The target was the acyl-coenzyme A thioesterase PaaI from Bacillales.

Target sequence: MKQIPDEKSLHLQHYKQICEKLADDPFARFLGIRLVDLGPGTATAEVEVDGRLLNAHGTTHGAVIFALADVVFAAASNSYGKVSVALSMNIGFLAASGFGARLRATAIEEKKGNRTAWYRITVESDTEVVALLDALAYRKSEYIIPIEE

Starting minibinder: QWQLREESRGVLEQLSPDDRAEFARLYEEAKAAGELDEESRRRMTAILVRNGFAEDSAEWILE

Structure prediction before any mutation:
Amino acid sequence: MKQIPDEKSLHLQHYKQICEKLADDPFARFLGIRLVDLGPGTATAEVEVDGRLLNAHGTTHGAVIFALADVVFAAASNSYGKVSVALSMNIGFLAASGFGARLRATAIEEKKGNRTAWYRITVESDTEVVALLDALAYRKSEYIIPIEE
Amino acid sequence: QWQLREESRGVLEQLSPDDRAEFARLYEEAKAAGELDEESRRRMTAILVRNGFAEDSAEWILE
């Protein structure tokens, strides 16, 4: 008889496989987004704004800010190995940033249930908050990595 | 120039306070030396494993 460990234990026991799976993100790589921390229900990622990432006004493109937030949301929600997909994401853009900015996004799990989980994502440039998000994930029964019975 | 994998720089937060202090000390010594010697690797692996990481994950963190 096999007993499934608690979800923090699953994260730690499969840490390598989860990190490798989450790092295999071609769009994040294309944008230069780097995952710099992964914990149970938490993640941090960074990107440096270069000329490719600017909008027509010469400021950081809102889509880049959203993509950075999406990367940390996906990492945090899938950090237990369970397949999780976005149901909703709501973003408020609070400040502009520009060429050379270092953006950091942090996802924190506010509530996790069997079927859904709620996250808050903060995107910062230096110490200034440039965006805030609320995000809802649907948690599937499948795993993103092999789990032994 | 040796250091922890980028994704794993927050791994210290998963360790007990005493283990975190010992791991951090060994990590800083290895960074200063530019390499992780076998004794330190073995000790850091043991710390990770007793804090719940699988051995292959612990070895991967320290590659």

All structures and outcomes here came from computer prediction, and none was measured in an experiment.

## Variant 1: I61V

The mutation I61→V was predicted to be harmless. Binder I61, in helix 4, rested against target Y15, and valine kept that contact despite being one carbon smaller. The starting design remained the baseline.

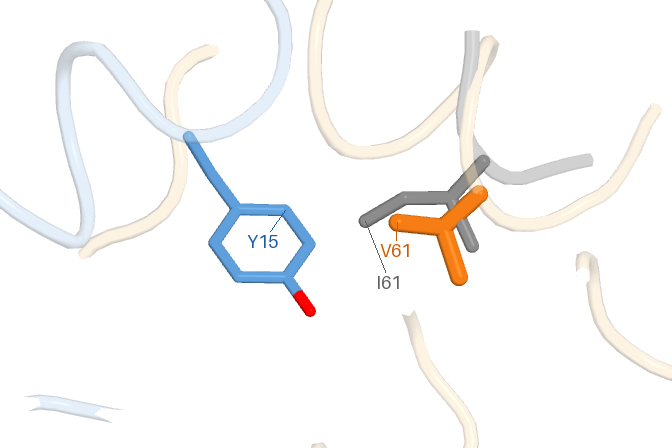
I61→V beside target Y15, with the old side chain in gray, the new one in orange and target residues in blue. These views use one predicted model apiece and draw its polar contacts as dashes; only those that persist from model to model count as bonds in the text.

## Variant 2: F53Y

With F53→Y, the design was predicted to bind more tightly. This binder loop residue lay against target L12 and Y15 both before and after. Elsewhere, binder E7 lost a backbone hydrogen bond to target Y15, and binder W60 stopped packing against target E20. Tyrosine preserves a ring suited to these hydrophobic partners, but the contacts did not explain the gain. Y53 entered the baseline.

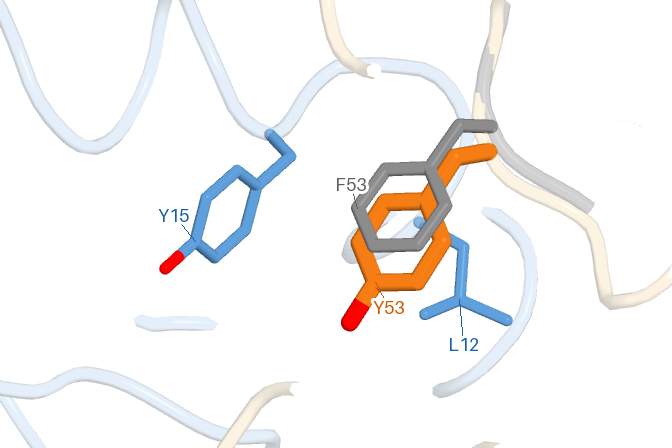
F53→Y with target L12 and Y15.

## Variant 3: E7K, N51E, Y53N

Together, E7→K, N51→E and Y53→N were predicted to be very harmful, leaving no reliable binding pose. Binder E7 had only grazed target V36 and R104, and binder N51 had grazed target L12. Replacing the Y53 ring with a small polar amide was a plausible cause, although the charge changes could also have mattered. None was kept.

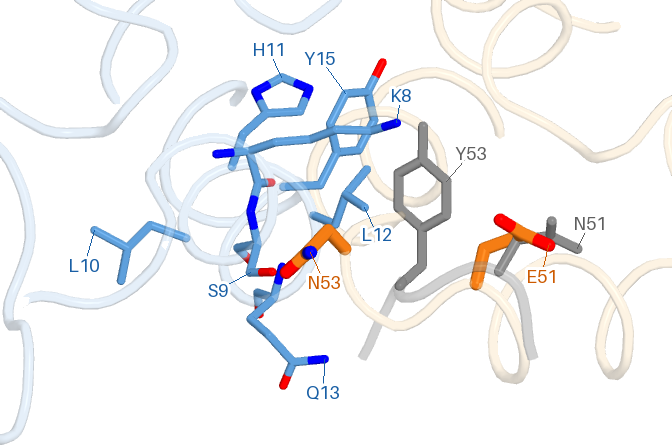
Y53→N and N51→E overlaid on the earlier pose, near target K8 through Q13 and Y15.

## Variant 4: Y53R

Y53→R alone was predicted to bind far more weakly, and the binder could not be placed with confidence. A flexible, charged arginine was probably a poor substitute for a flat ring against target L12 and Y15. The baseline kept Y53.

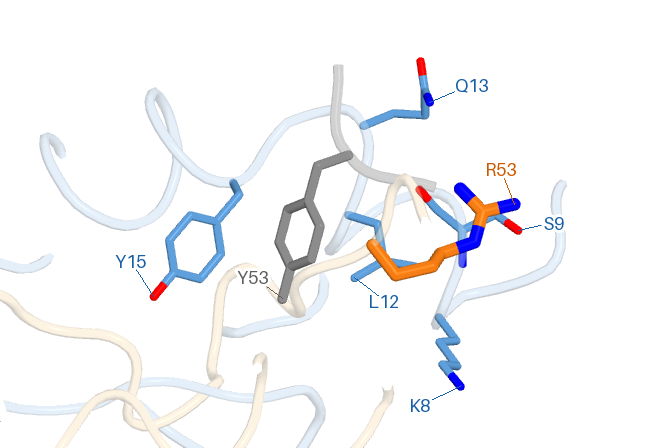
Y53→R overlaid on the earlier pose, with target K8, S9, L12, Q13 and Y15.

## Variant 5: S8Q, G10V, A54P

The combination of S8→Q, G10→V and A54→P was predicted to be very harmful and gave no dependable pose. In binder helix 1, S8 had brushed target D37 and G10 had formed a backbone hydrogen bond to it. Binder A54, in a loop, had contacted target Q13. Proline restricts the backbone and removes its amide hydrogen, which may have disturbed that loop, but no mutation was isolated. All were dropped.

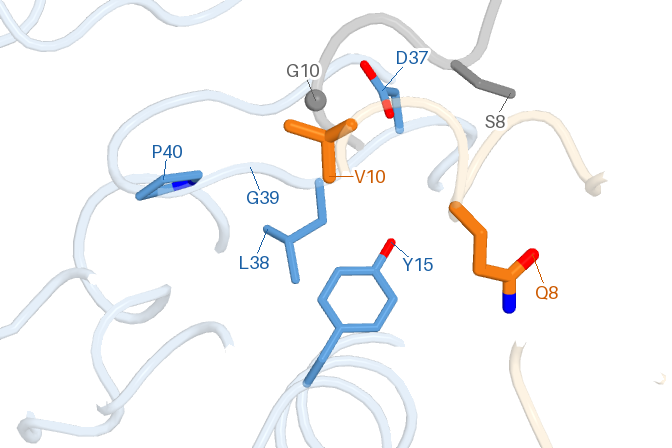
G10→V and S8→Q near target Y15, D37, L38, G39 and P40.

## Variant 6: Q14L

Q14→L was predicted to weaken binding. Glutamine, in binder helix 1, had hydrogen-bonded to target K8 and lain against target L12 and P40. Leucine retained only P40, and binder V11 lost its contact with target Y15. New hydrogen bonds from binder E7 and S8 apparently did not compensate. Glutamine seemed to suit this mixed surface by offering both a carbon stem and a polar tip, and it stayed.

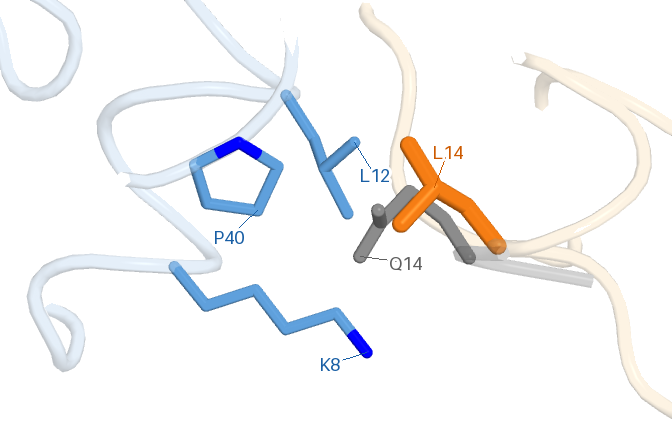
Q14→L with target K8, L12 and P40.

## Variant 7: D56S

The D56→S variant was predicted to bind more weakly and was set aside. Both side chains, in binder helix 4, made only marginal contact with target K16, and the variant even gained hydrogen bonds elsewhere. The contacts therefore did not explain the result, though a lost attraction between aspartate and the lysine was possible.

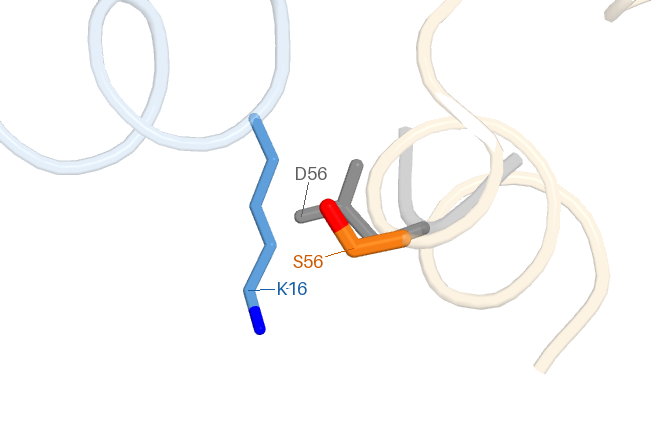
D56→S beside target K16.

## Variant 8: E6K, R9E, Q14D

Combining E6→K, R9→E and Q14→D was predicted to be very harmful, with no trustworthy pose. Binder E6 had held no stable contact, while binder R9 had made a backbone hydrogen bond to target D37. Glutamate at position 9 may have been repelled by D37, and the short, charged D14 may have covered target L12 and P40 poorly. Their effects could not be separated, and the baseline stood.

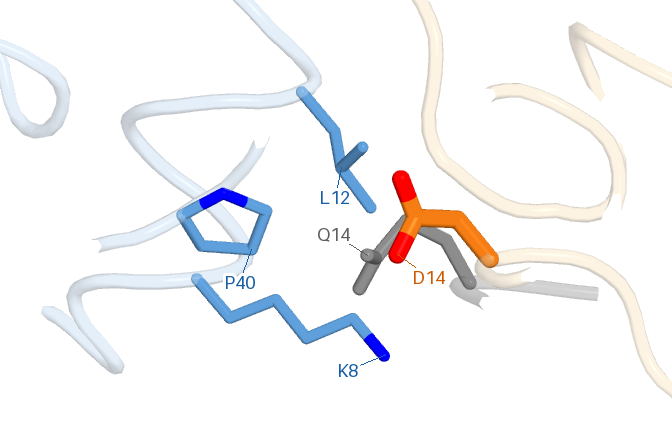
Q14→D with target K8, L12 and P40.

## Variant 9: S57W

S57→W was predicted to bind far more weakly, and no convincing pose emerged. From binder helix 4, the serine had hydrogen-bonded to the backbone of target Y15 and K16. Tryptophan lacks that hydroxyl and was probably too bulky for so close an approach. S57 was retained.

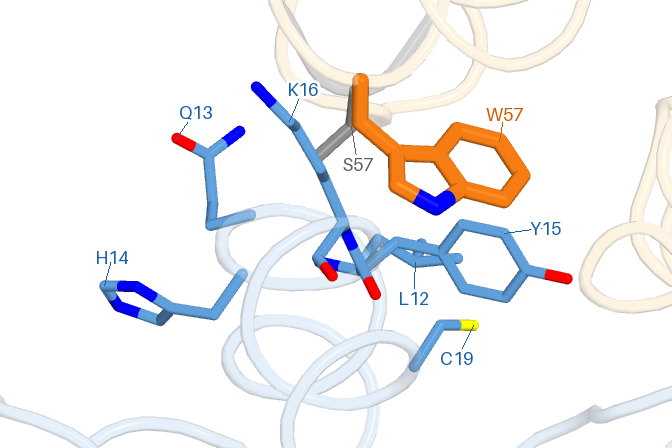
S57→W overlaid on the earlier pose, with target L12 through K16 and C19.

## Variant 10: E6V, D56G, S57E

E6→V, D56→G and S57→E were jointly predicted to be very harmful, leaving the pose uncertain. The variant removed the S57 hydroxyl that had reached the target backbone, along with binder D56, where serine had already been unfavorable. Glycine also tends to destabilize helices. Any of these could have contributed, and the variant was discarded.

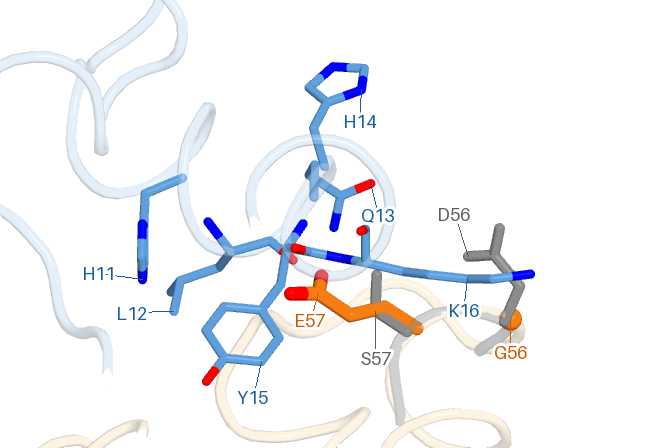
S57→E and D56→G overlaid on the earlier pose, near target H11 through K16.

## Variant 11: E6F, G10I, Y53F

The set E6→F, G10→I and Y53→F was predicted to be harmless overall. Where binder loop residue E6 had made no lasting contact, phenylalanine spread across target Y15, C19, L35, V36 and D37. Binder I10 kept the backbone hydrogen bond to target D37 and added packing against target D37, L38, G39 and T42. Binder E7 gained a backbone hydrogen bond with target V36 but came close to the like-charged D37.

More contact thus brought no net gain. Undoing the helpful Y53 mutation may have offset a benefit elsewhere. The baseline did not change.

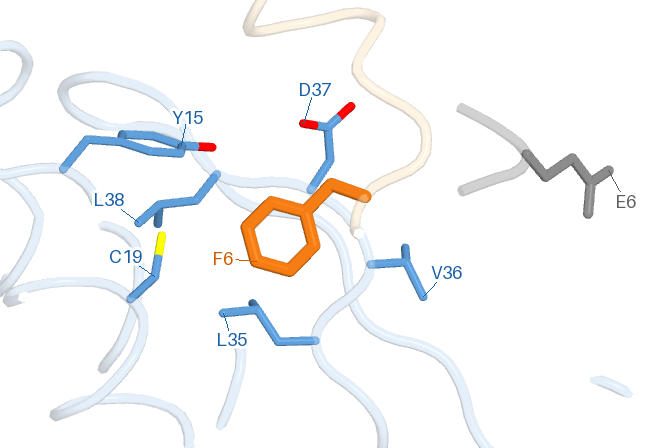
E6→F with the old binder overlaid on the new pose, showing target Y15, C19 and L35 through L38.

## Variant 12: S8V, Q14W, Y53M

With S8→V, Q14→W and Y53→M, the design was predicted to bind far more weakly and had no reliable pose. Methionine removed the ring facing target L12 and Y15, while tryptophan replaced the glutamine that had reached target K8 with a much bulkier group. Both were plausible causes, though neither was tested alone. Nothing was carried forward.

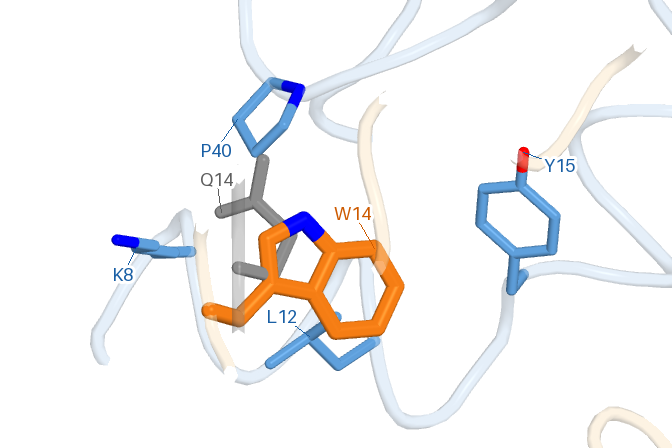
Q14→W with target K8, L12, Y15 and P40.

## Variant 13: G52H

G52→H was predicted to be harmless. This binder loop position hydrogen-bonded to target Q13 through the backbone, which histidine did just as glycine had. With no advantage from the side chain, G52 stayed.

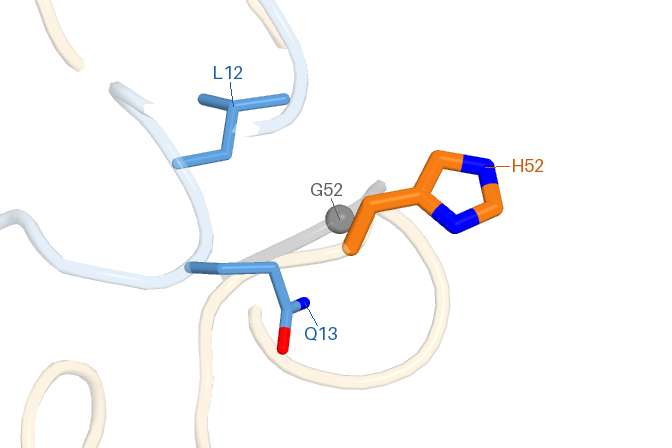
G52→H with target L12 and Q13.

## Variant 14: R9Q, G52M, D56E

R9→Q, G52→M and D56→E together were predicted to be very harmful, and the binder's placement became uncertain. Binder R9 and G52 had made backbone hydrogen bonds to target D37 and Q13, respectively, and D56 kept its charge as glutamate. These contacts offered no clear reason for so large a loss. The variant was not kept.

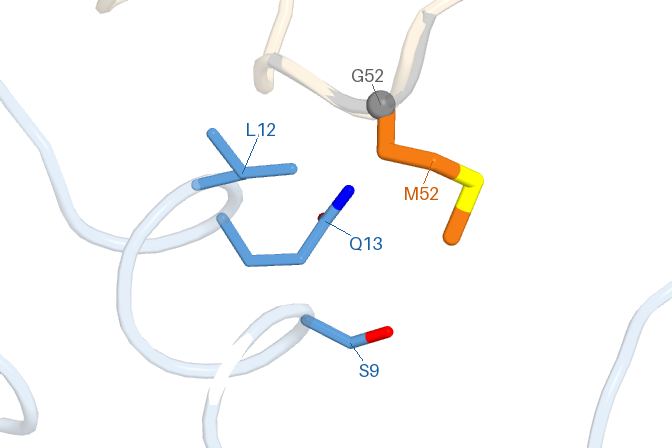
G52→M near target S9, L12 and Q13.

## Variant 15: I61H

For I61→H, the prediction was weaker binding. Histidine made only glancing contact with target Y15, and binder S57 lost its hydrogen bond to the backbone of target K16. New contacts, including a salt bridge from binder E59 to target K16, did not make up the difference. Since valine had been tolerated, histidine was perhaps too polar here. I61 remained.

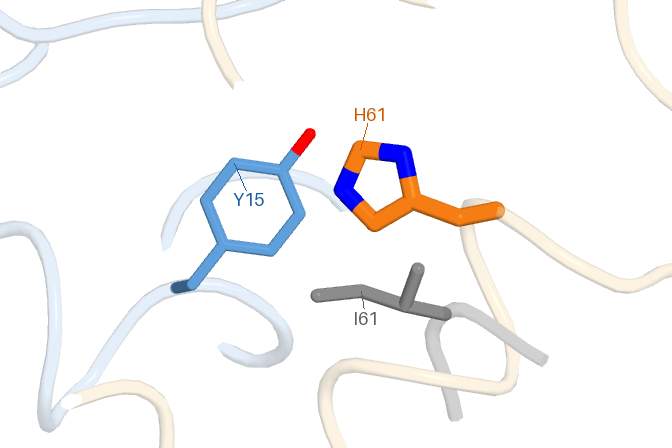
I61→H beside target Y15.

## Variant 16: R9E

On its own, R9→E was predicted to be harmful. The backbone hydrogen bond to target D37 disappeared, leaving binder E9 just skimming target V36 and D37, despite some added contacts elsewhere. Charge repulsion from D37 was a reasonable explanation. The loss was smaller than in variant 8, suggesting that the other mutations there had also contributed. R9 was retained.

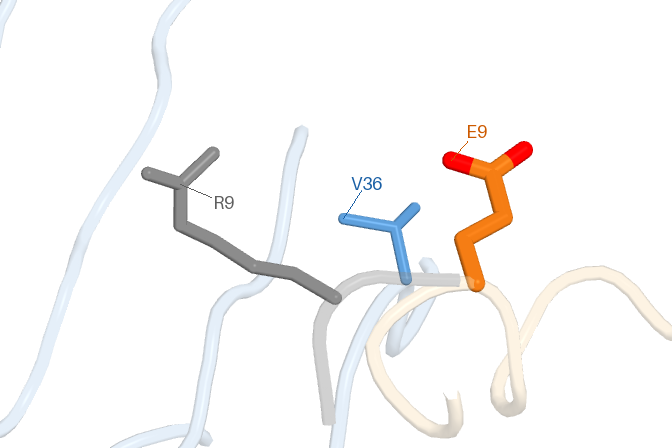
R9→E near target V36, with the old binder overlaid on the new pose.

## Variant 17: Q3R, E6F, G10A

The variant carrying Q3→R, E6→F and G10→A was predicted to bind much more tightly. Binder F6 again covered target Y15, C19, L35, V36 and D37, a largely hydrophobic patch better suited to a ring than to glutamate. Binder A10 preserved the backbone hydrogen bond to target D37 and may have stabilized helix 1. Position 3 had no persistent target contact in either form. Binder W60 regained packing against target E20, while binder E7 approached the like-charged target E46.

F6 was the most visible change, but it had brought no net gain alongside I10 and F53, so the credit belonged to the combination. All three mutations entered the baseline.

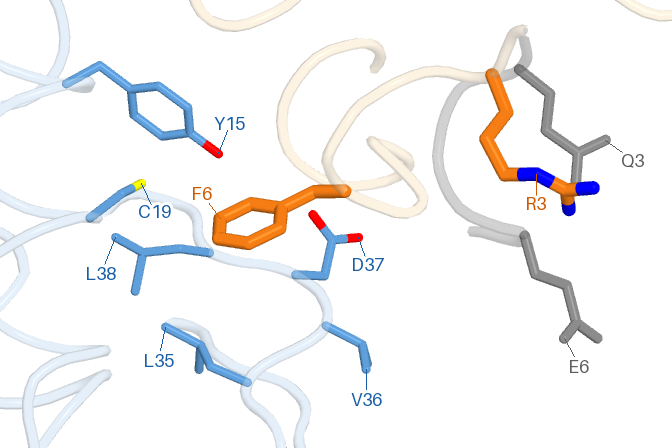
E6→F and Q3→R with the old binder overlaid on the new pose, showing target Y15, C19 and L35 through L38.

## Variant 18: I61Y

I61→Y was predicted to be helpful. Tyrosine kept the contact with target Y15, perhaps offering a broader nonpolar face than isoleucine, valine or histidine. Elsewhere, binder F6 reached target L38 and binder E7 settled against target D37, while binder R9 lost its backbone hydrogen bond to D37. Y61 was carried forward.

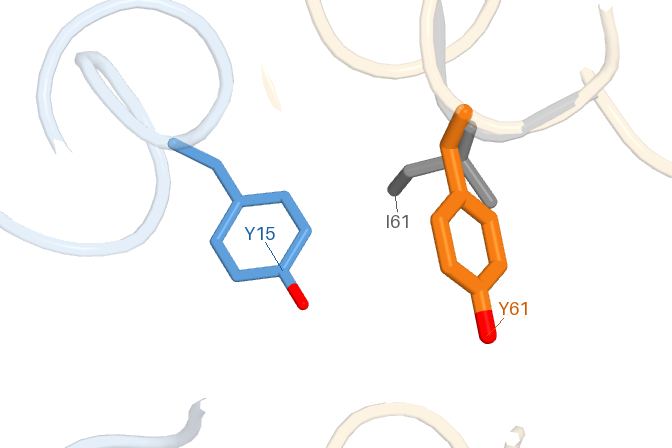
I61→Y beside target Y15.

## What the predictions favored

Variant 18 was the best design, with a confidently modelled interface, and was predicted to bind far more tightly than the start. It carried Q3→R, E6→F, G10→A, F53→Y and I61→Y.

Final sequence: QWRLRFESRAVLEQLSPDDRAEFARLYEEAKAAGELDEESRRRMTAILVRNGYAEDSAEWYLE

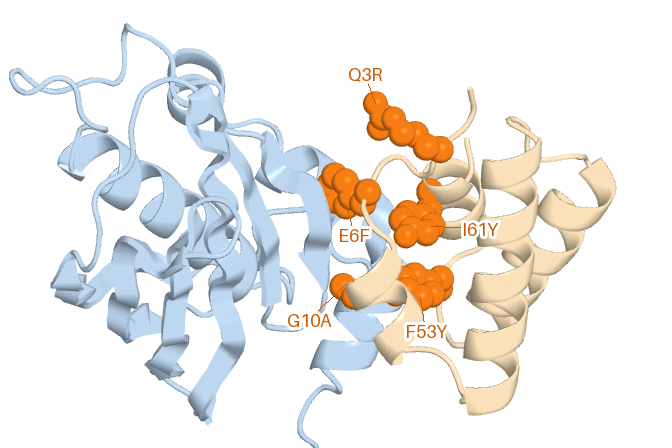
The final complex, with the target in pale blue, the binder in pale orange and side chains differing from the start as orange spheres.

The predictions favored hydrophobic, mostly aromatic cover around target Y15, supplied by binder V11, Y53, W60 and Y61. Position 53 did best with tyrosine, which also met target L12. Position 61 accepted aliphatic residues but preferred tyrosine. Binder W60, never mutated, extended across target K16, C19 and E20. Binder F6 covered target C19 and the L35 to L38 strand, and was favored in combination with R3, A10 and Y53.

Around these rings, the predictions favored a small hydroxyl at binder position 57 to reach the target backbone, glutamine at 14 against target L12 and P40, and aspartate at 56, which ended up hydrogen-bonded to target Q17. Backbone hydrogen bonds joined binder E7 and A10 to target V36 and D37, and binder G52 and A54 to target Q13 and L12. Binder E7 also formed a salt bridge with target R104.

The single mutations to avoid were, above all, arginine at binder position 53 and tryptophan at 57, followed by glutamate at 9, leucine at 14, serine at 56 and histidine at 61. Every variant lacking a ring at 53 or serine at 57 was predicted to bind far more weakly.